A nanobody against Gemmatimonadaceae FlgN

The starting design is a 117-residue nanobody that sits across helices of its target, the FlgN protein from Gemmatimonadaceae, using all three CDR loops and part of its framework. All structures and outcomes described here are computed predictions, not measurements.

Target sequence: MPELPPEQRPRLMTPARGASATADARPRHPLEDSDHLAWQATAAVRLLERFGAQLLVALDAVGRGDDPALDAALLERDRLVVQLEPLLAALAEARALVRDWPAAPSASSNASQQAVALILAPVDDALQHAQLLHKRLADETREVIARRTQSPAPVRRGGRGGSVALVR

Starting design: QVQLQESGGGLVQAGGSLRLSCKASGIISSIYIMTWYRQAPGKERELVALIYSTGLTTTVDSVKGRFTISRDNVQNTVYLEMNNLKPEDTAVYYCNAFLGKTGAQYWGQGTQVTVSS

In silico complex, binder last:
């Protein structure tokens, strides 16, 4: 997977900024509706956990040589990525808005950043766990390929579509 | 360090039910996922069900609707309720703990489930 610099990541949910509009046109502070932010974080965690579950199903399928099960797990993983991307982007924007919120005393800004960090901590944990499983899938796939390279028959080329290539 | 102890296996007639338990001990606060696997004679080990520390569960299609994974956080025990058992469910069932920060895994010794026709 190519790694994009942070400033070049897609902006699927960039809020419009009114330069001279009324106060109602500026973005709302993320903590103004902290229940909505918490709902978004919970939704993201649940999707990340489903994503991780499909990685575990894929790992099991690789170990058993079950190509149909592998293909199905990777297809579902890809469907979950489509749902995750806009949600994770929205949560990242909320974190950036708090960090960059204008005209706040530094103590008030720190408290707001800490509050958002607490709400989003389960998302960060879920992402870390998903990354560990993703790396493990890549490692196990590499081991299978390496073992088949030492046999008389060439290793079968890996998964379907770009998702398996992204495990690299 | 996590230690896992499975129990609840045995012999049961087709259509019957069993409840497997996996008690975790040691430094259990770092466990992120608890998983049941099974291995039938002559077959590869396969995933059956998993539960996250958040309570989210997943079961594989072959047992969906028949098996339910659940957790008791007071007892630090994960359960696999197995209903409408079939001879193809005959296997050694293993409990696995996946630690989120390190990626380390711990396995129990396994418990035998035998379903007679």
């Amino acid at each position: 997977m190519p790694e994009l610099p942070p400033e070049q990541r897609p902006r699927l949910m960039t809020p419009a900024r009114g330069a001279s509009a009324t106060a109602d046109a500026r973005p709302r502070h993320p903590l103004e509706d902290s229940d909505h932010l918490a709902w978004q974080a919970t939704a993201a965690v649940r999707l990340l956990e489903r994503f991780g579950a499909q990685l575990l199903v894929a790992l099991d399928a690789v170990g058993r040589g079950d190509d149909p099960a592998l293909d199905a797990a990777l297809l579902e993983r890809d469907r979950l990525v489509v749902q995750l991307e806009p949600l994770l982007a929205a949560l990242a924007e909320a974190r950036a808005l708090v960090r960059d919120w204008p005209a706040a005393p530094s103590a008030s800004s720190n408290a707001s950043q800490q509050a958002v960090a607490l709400i989003l901590a389960p998302v960060d944990d879920a992402l870390q766990h998903a990354q560990l499983l993703h790396k493990r899938l890549a490692d196990e796939t590499r081991e299978v390929i390496a073992r088949r390279t030492q046999s008389p028959a060439p290793v079968r080329r890996g998964g379907r579509g770009g998702s398996v290539a992204l495990v690299r | 360090q996590v230690q896992l102890q499975e129990s609840g296996g045995g012999l049961v007639q087709a259509g019957g039910s069993l409840r497997l338990s996996c008690k975790a001990s040691g430094i259990i606060s770092s466990i992120y996922i608890m998983t049941w696997y099974r291995q039938a004679p002559g077959k590869e080990r396969e995933l059956v069900a998993l539960i996250y520390s958040t309570g989210l569960t997943t079961t594989v299609d072959s047992v969906k609707g028949r098996f339910t994974i659940s957790r008791d956080n007071v007892q630090n025990t994960v359960y696999l309720e197995m209903n409408n058992l079939k001879p193809e469910d005959t296997a050694v069932y293993y409990c696995n703990a996946f630690l989120g920060k390190t990626g380390a895994q711990y396995w129990g010794q396994g418990t035998q489930v035998t379903v007679s026709s």

Numbering is sequential along each chain and follows no antibody scheme. In the binder's CDR2, Tyr52, Thr54 and Leu56 gather around target Glu49. Thr54 hydrogen-bonds to that glutamate, and Tyr52 to the target backbone at Glu49 and Ala53. Binder Ile33, Leu47 and Leu50 cover the target's own Leu56. From the framework, Leu47 also meets target Asp60, while Glu44 and Glu46 lie against target Arg64. Binder Tyr32 rests on target His129, Phe98 rests on target Leu133, and Lys101 hydrogen-bonds to target Gln128.

Each step makes substitutions in the current lead, the best binder so far, and is compared with it.

Step 1. The combination p.Leu50Asn, p.Leu56Ala, p.Phe98Tyr and p.Gly103Ser ranks far worse than the starting design. Binder Leu50 and Phe98 lie on nonpolar target residues, the former on Ala53 and Leu56 and the latter on Leu133. The variant cannot be placed reliably on the target. Added polarity at those contacts may be costly, though no single substitution can be blamed.

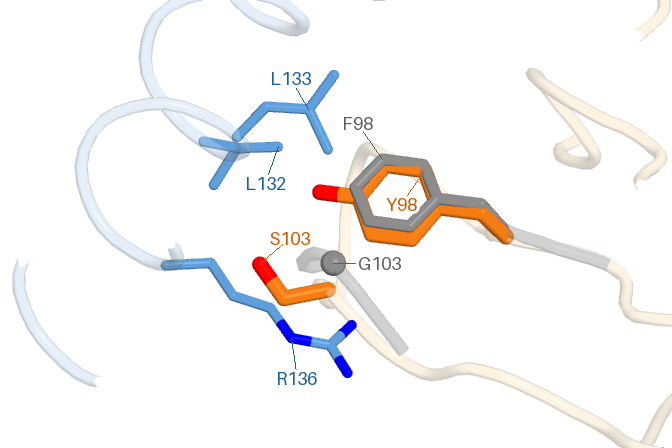
Substitutions p.Phe98Tyr and p.Gly103Ser are overlaid on the earlier pose near target Leu132, Leu133 and Arg136, with old side chains gray, new ones orange and target residues blue. Dashes in these pictures mark polar contacts in a single prediction; some don't hold up in repeat predictions, and the text doesn't count them.

Step 2. On its own, p.Gly103Ala ranks worse. The CDR3 glycine only grazes target Leu132 and Arg136, and with alanine the binder's placement becomes uncertain. Such light contacts do not explain the result.

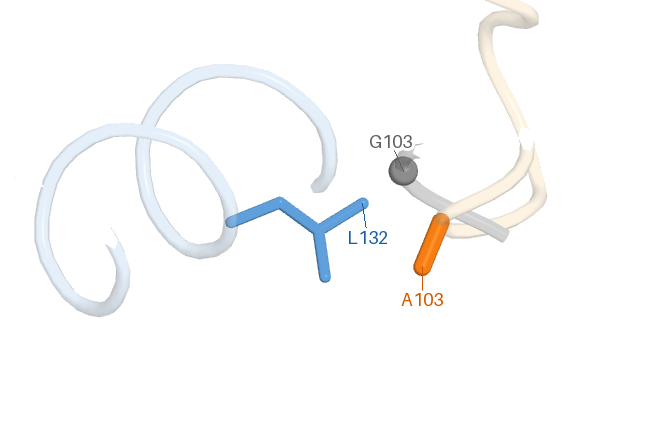
Substitution p.Gly103Ala is shown beside target Leu132.

Step 3. With p.Tyr52Arg, the design ranks far worse. Tyrosine lies against target Glu49 and hydrogen-bonds to the helix backbone, whereas the arginine variant has no dependable pose. A positive charge might seem to suit the glutamate, but it apparently cannot replace the rigid ring and its hydroxyl.

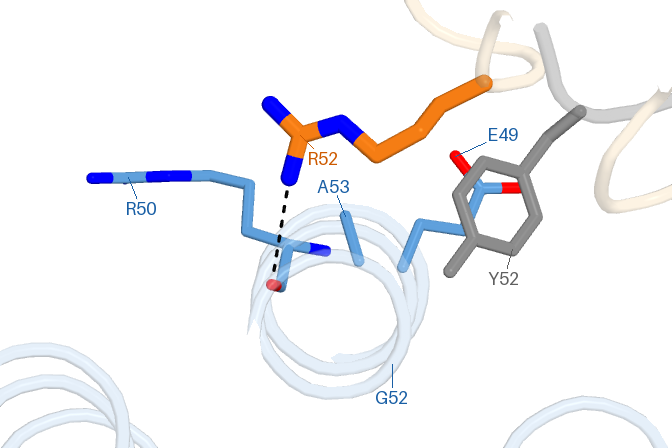
Substitution p.Tyr52Arg appears with target Glu49, Arg50, Gly52 and Ala53.

Step 4. Together, p.Leu56Ser, p.Thr58Tyr, p.Leu99Thr and p.Gly103Ala rank far better, and all four are carried into the current lead. The pose shifts. Binder Ser56 keeps leucine's contact with target Glu49 and adds a hydrogen bond, a natural pairing of hydroxyl and carboxylate. Tyr58 covers target Ala53 and Val57, where the shorter threonine only skims Ala53. Thr99 gains a backbone hydrogen bond to target His129, where leucine has no lasting contact. Ala103 turns glycine's light touches into packing on target Leu132 and a backbone hydrogen bond to target Arg136. The credit belongs to the set, and comparison with step 2 suggests that the alanine's effect depends on its companions.

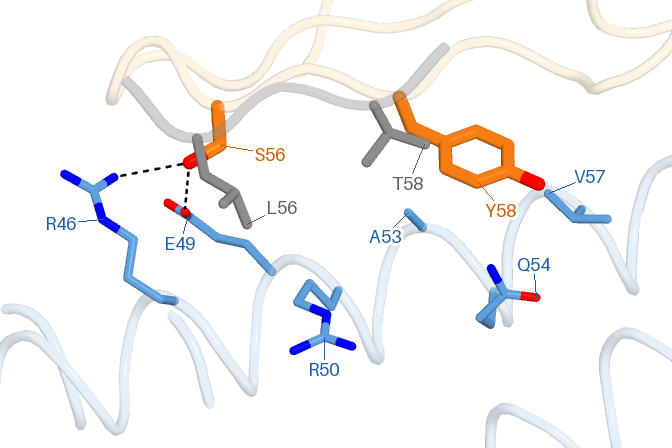
Substitutions p.Leu56Ser and p.Thr58Tyr are shown near target Glu49, Ala53 and Val57.

Step 5. The p.Thr102Val variant ranks worse than the current lead. Threonine brushes target Leu132, while valine makes no persistent contact, and binder Ile33 loses its packing on target His129. The two side chains are similar in shape, so the hydroxyl may help position the loop.

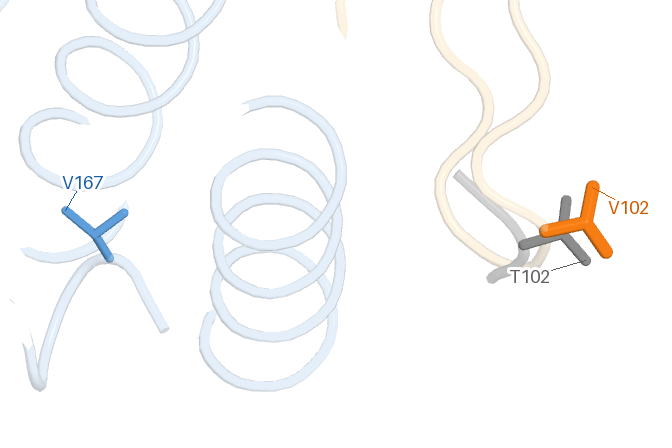
Substitution p.Thr102Val is drawn with target Val167.

Step 6. A design carrying p.Tyr32Phe, p.Tyr52Glu, p.Thr54Ile and p.Phe98Tyr ranks far worse. In the lead, Tyr32 and Phe98 meet target His129, while Tyr52 and Thr54 hydrogen-bond to target Glu49. No trustworthy pose emerges for the variant. Bringing an acid up to that glutamate while removing a hydroxyl partner is one plausible cause.

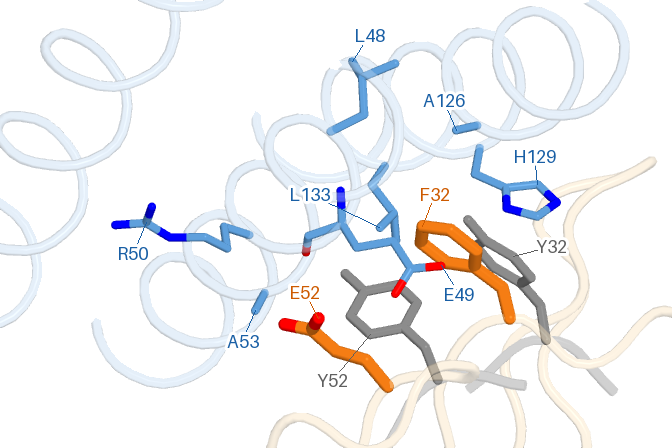
Substitutions p.Tyr52Glu and p.Tyr32Phe appear with target Glu49, Ala53, His129 and neighbors.

Step 7. Substitution p.Tyr106Trp ranks about the same and is not kept. The tyrosine has no regular target partner, and the larger tryptophan only just reaches target Ser163 and Ala165. Binder Gly100 gains a backbone hydrogen bond to target His129, but binder Ile33 stops packing on that histidine and Ala103 stops packing on target Leu132. The gains and losses may cancel.

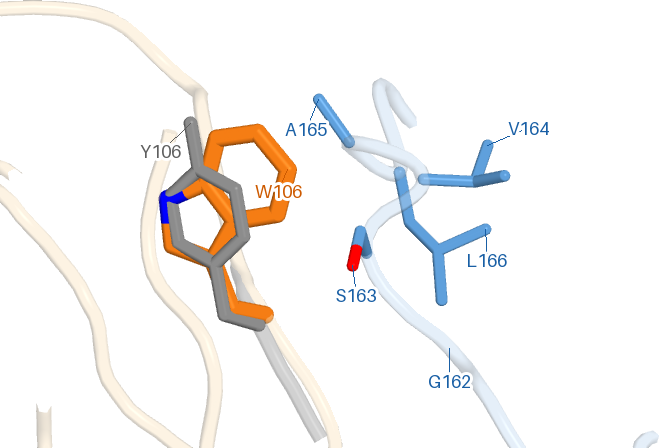
Substitution p.Tyr106Trp is shown beside target residues Gly162 to Leu166.

Step 8. After p.Ser56Ile, the design ranks far worse. Serine hydrogen-bonds to target Glu49, which an isoleucine side chain cannot do, and the modelled complex becomes unreliable. The starting design holds a pose with leucine here, so isoleucine's branching close to the backbone may matter as well as the missing hydroxyl.

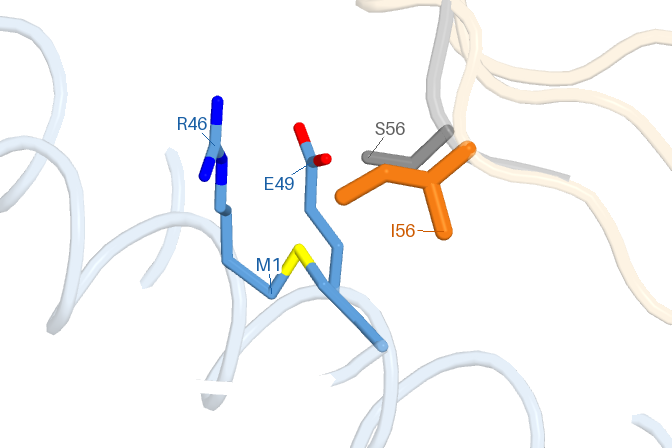
Substitution p.Ser56Ile appears with target Met1, Arg46 and Glu49.

Step 9. The p.Tyr32Lys variant ranks better and becomes the current lead. Lysine lies against target His129, as tyrosine does, so the contacts do not account for the gain. Its positive charge might suit nearby target acids such as Asp125, although no salt bridge is seen.

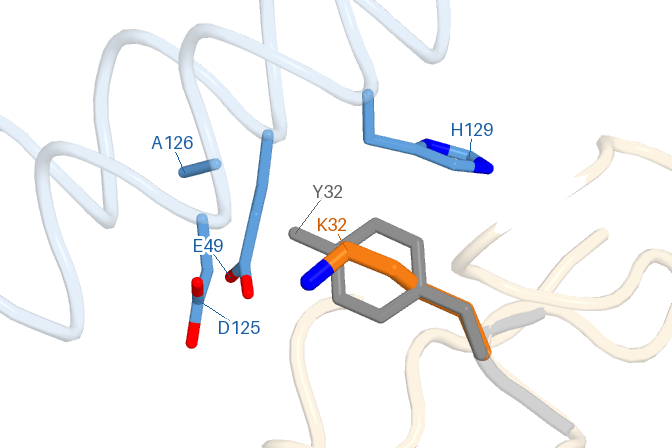
Substitution p.Tyr32Lys is drawn with target Glu49, Asp125, Ala126 and His129.

Step 10. Combining p.Tyr52Asp, p.Thr54Ile, p.Ser56Arg and p.Thr99Glu gives a design that ranks far worse. The set replaces every CDR2 side chain that hydrogen-bonds to target Glu49, along with the threonine that makes a backbone bond to target His129. The variant's position is unresolved. Dismantling the hydroxyl cluster probably contributes, though the effects cannot be separated.

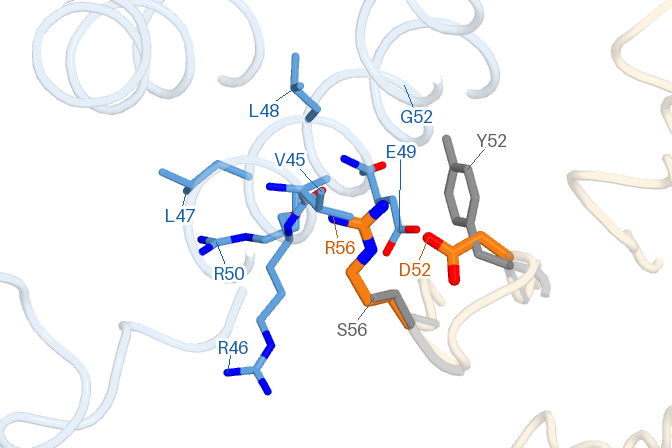
Substitutions p.Tyr52Asp and p.Ser56Arg are overlaid on the earlier pose near target Arg46, Glu49 and Arg50.

Step 11. As a group, p.Leu50Glu, p.Thr54Ala, p.Ser56Thr and p.Tyr58Leu rank far worse. No reliable placement remains from which to read new contacts. In the lead's pose, binder Glu50 would press a charge against target Ala53 and Leu56, Ala54 would lack a hydroxyl for target Glu49, and Leu58 would offer no ring to target Val57. Any of these could hurt.

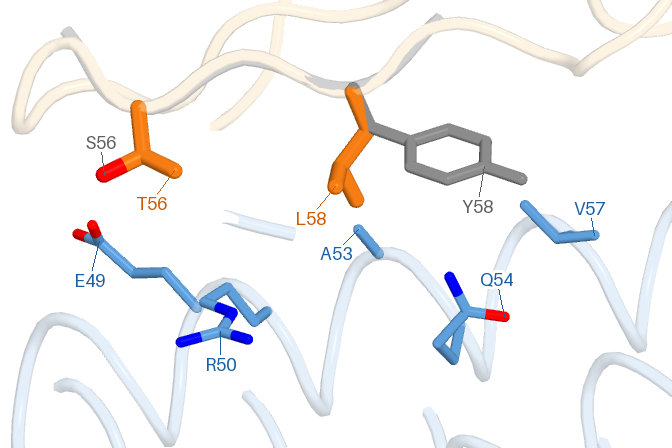
Substitutions p.Tyr58Leu and p.Ser56Thr are superimposed on the earlier pose beside target Glu49, Ala53 and Val57.

Step 12. With p.Phe98Ile, the design ranks better and takes over as the current lead. Phenylalanine contacts target Leu133, whereas isoleucine contacts target Leu56, joining binder Ile33, Leu47 and Leu50 around it. The smaller, branched side chain may fit this hydrophobic cluster more neatly. The gain comes even though binder Tyr52 loses its hydrogen bond to the backbone of target Ala53.

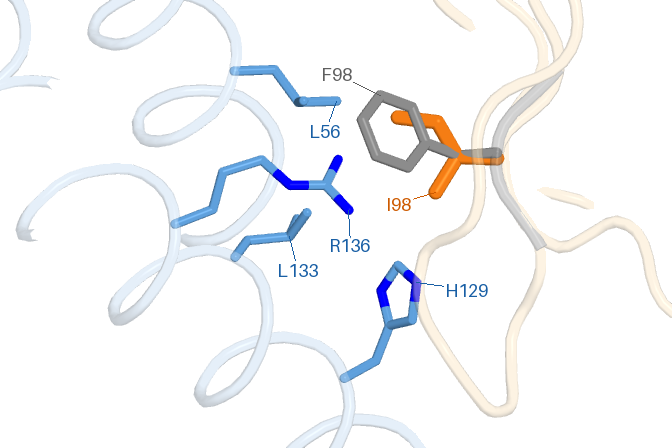
Substitution p.Phe98Ile is shown among target Leu56, His129, Leu133 and Arg136.

Step 13. The set p.Leu50Gly, p.Tyr52Lys, p.Thr54Tyr and p.Tyr58Phe ranks far worse. The replaced residues line the target helix from Glu49 to Val57, and without them the binder has no well-defined seat. Glycine probably leaves a gap over target Ala53 and Leu56, while the changes at binder positions 52 and 54 may upset the fit around target Glu49.

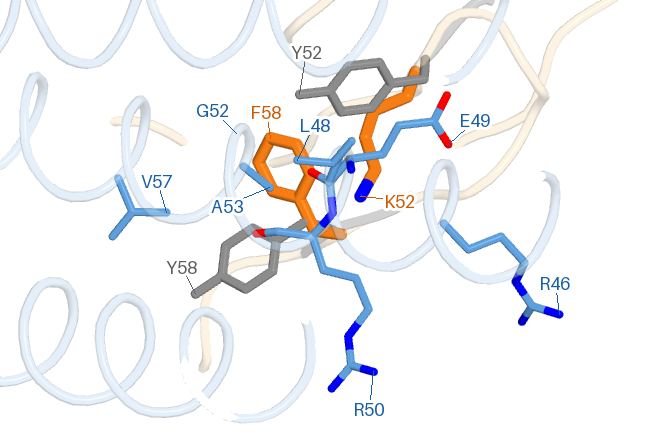
Substitutions p.Tyr52Lys and p.Tyr58Phe are overlaid on the earlier pose with target Glu49, Ala53 and Val57.

Step 14. A variant with p.Tyr52Lys, p.Ser56Tyr, p.Tyr58Gln and p.Thr102Ile ranks far worse. It gives up the rings that rest on target Glu49, Ala53 and Val57, enlarges the serine beside that glutamate, and alters a faint contact with target Leu132 and Arg136. Its own pose is uncertain. Earlier single substitutions show binder positions 52, 56 and 102 to be sensitive, so the cost may be shared.

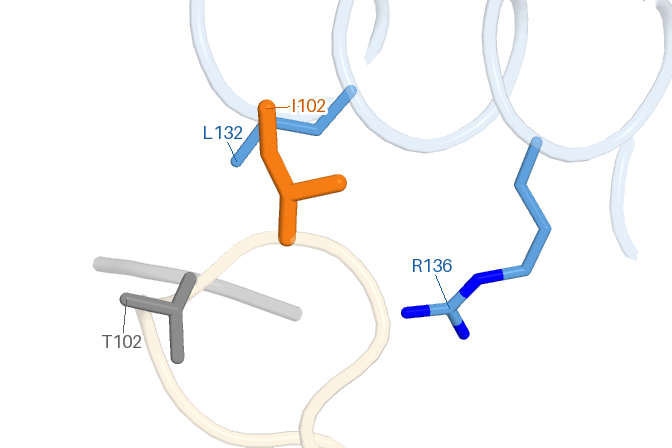
Substitution p.Thr102Ile is superimposed on the earlier pose near target Leu132 and Arg136.

Step 15. Made together, p.Lys32Asn, p.Ile33Trp, p.Thr54Lys and p.Ala103Tyr rank far worse. In the lead, Lys32 and Ile33 meet target His129, Thr54 bonds to target Glu49, and Ala103 sits against target Leu132. The variant finds no convincing position. Large rings at binder positions 33 and 103 may crowd the interface, and the lost threonine hydroxyl may add to the cost.

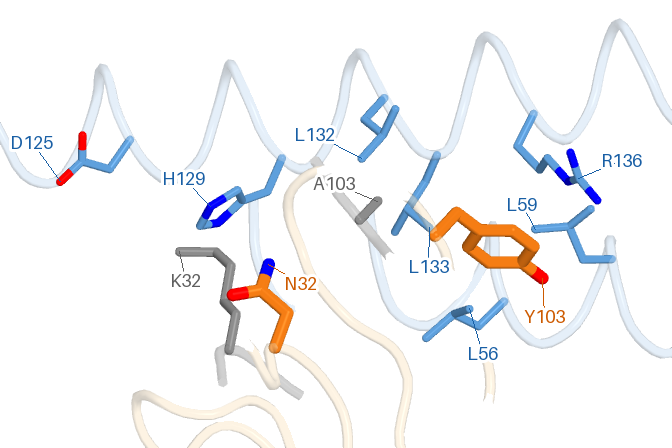
Substitutions p.Ala103Tyr and p.Lys32Asn appear with target Asp125, His129, Leu132 and Arg136.

Step 16. By itself, p.Tyr58Arg ranks far worse. The tyrosine ring covers target Ala53 and Val57, and with arginine the binder can no longer be placed with confidence. This small nonpolar patch probably suits a flat ring better than a flexible, charged side chain.

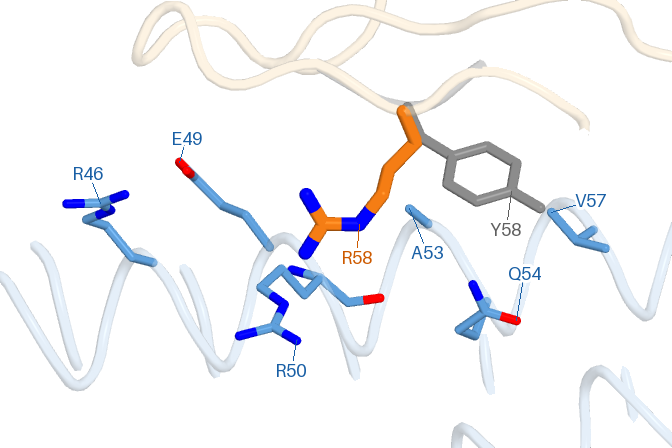
Substitution p.Tyr58Arg is overlaid on the earlier pose beside target Arg50, Ala53, Gln54 and Val57.

Step 17. The p.Tyr52Leu design ranks far worse. Tyrosine rests on target Glu49 and bonds to its backbone. With leucine the binder adopts a different pose, in which this residue only grazes target Ser34, Asp35, Ala38 and Ile119. Taken with step 3, this suggests that neither hydrophobic bulk nor positive charge replaces tyrosine's shape and hydrogen bonding.

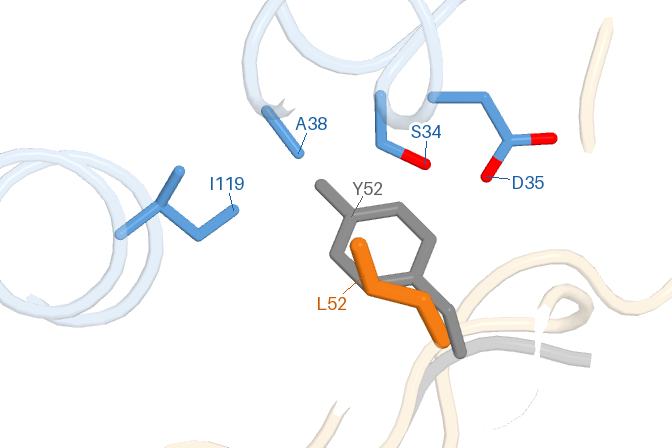
Substitution p.Tyr52Leu is shown with the old binder laid onto the new pose, near target Ser34, Asp35, Ala38 and Ile119.

Step 18. The combination p.Ile28Thr, p.Lys32Tyr, p.Thr99Leu and p.Ala104Arg ranks far worse. Binder position 28 has no stable contact either way, and position 32 still meets target His129. Leu99 loses the backbone hydrogen bond to that histidine, and Arg104 loses alanine's slight touch on target Arg136. Binder Lys101 gains a salt bridge with target Asp125, and Tyr52 regains its bond to target Ala53, but these evidently do not compensate. Undoing step 9 and losing the bond at position 99 may both contribute.

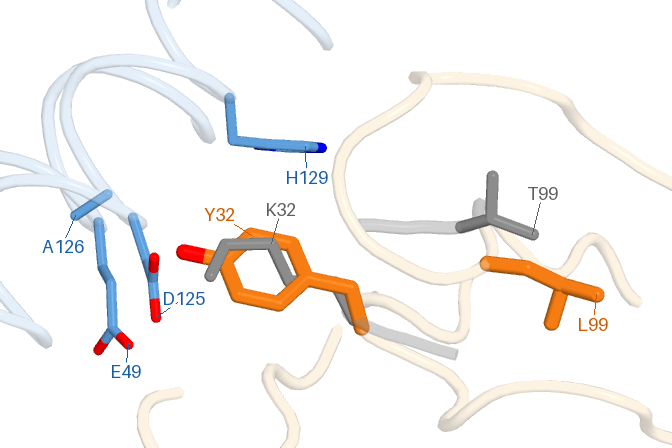
Substitutions p.Lys32Tyr and p.Thr99Leu are drawn with target Glu49, Asp125, Ala126 and His129.

The best design overall is the lead from step 12, carrying p.Tyr32Lys, p.Leu56Ser, p.Thr58Tyr, p.Phe98Ile, p.Leu99Thr and p.Gly103Ala. It ranks far better than the start, and its interface is predicted with confidence.

Final design: QVQLQESGGGLVQAGGSLRLSCKASGIISSIKIMTWYRQAPGKERELVALIYSTGSTYTVDSVKGRFTISRDNVQNTVYLEMNNLKPEDTAVYYCNAITGKTAAQYWGQGTQVTVSS

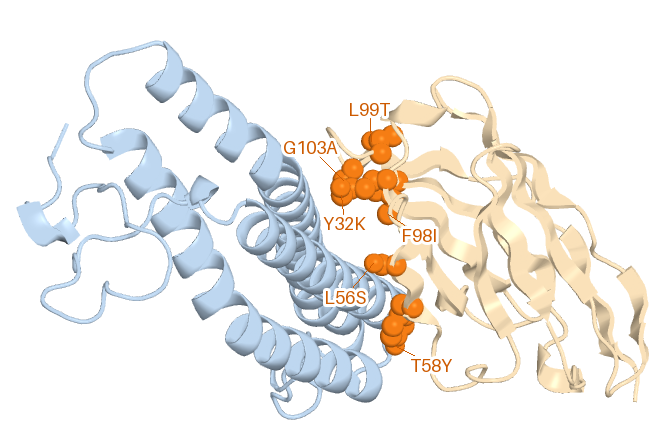
The whole final complex is shown with the target pale blue, the binder pale orange and side chains that differ from the start as orange spheres.

Against FlgN, the predictions favor a binder that surrounds target Glu49 with hydroxyl groups, from a tyrosine at position 52 and the small side chains of Thr54 and Ser56. They favor aliphatic binder residues at 33, 47, 50 and 98 around target Leu56, and a tyrosine at 58 over target Ala53 and Val57. Beside target His129, lysine is preferred to tyrosine at binder position 32. Binder Thr99 and Ala103 supply backbone hydrogen bonds to target His129 and Arg136, though their benefit appears only as part of a set. The framework contacts with target Asp60 and Arg64 persist but are untested.

The clearest things to avoid in these predictions come from single substitutions in the binder: arginine or leucine at 52, isoleucine at 56, arginine at 58 and, less severely, valine at 102. The combined substitutions also suggest, with less certainty, avoiding polar residues or glycine at 50, loss of the threonine at 54, and large rings at 33 and 103.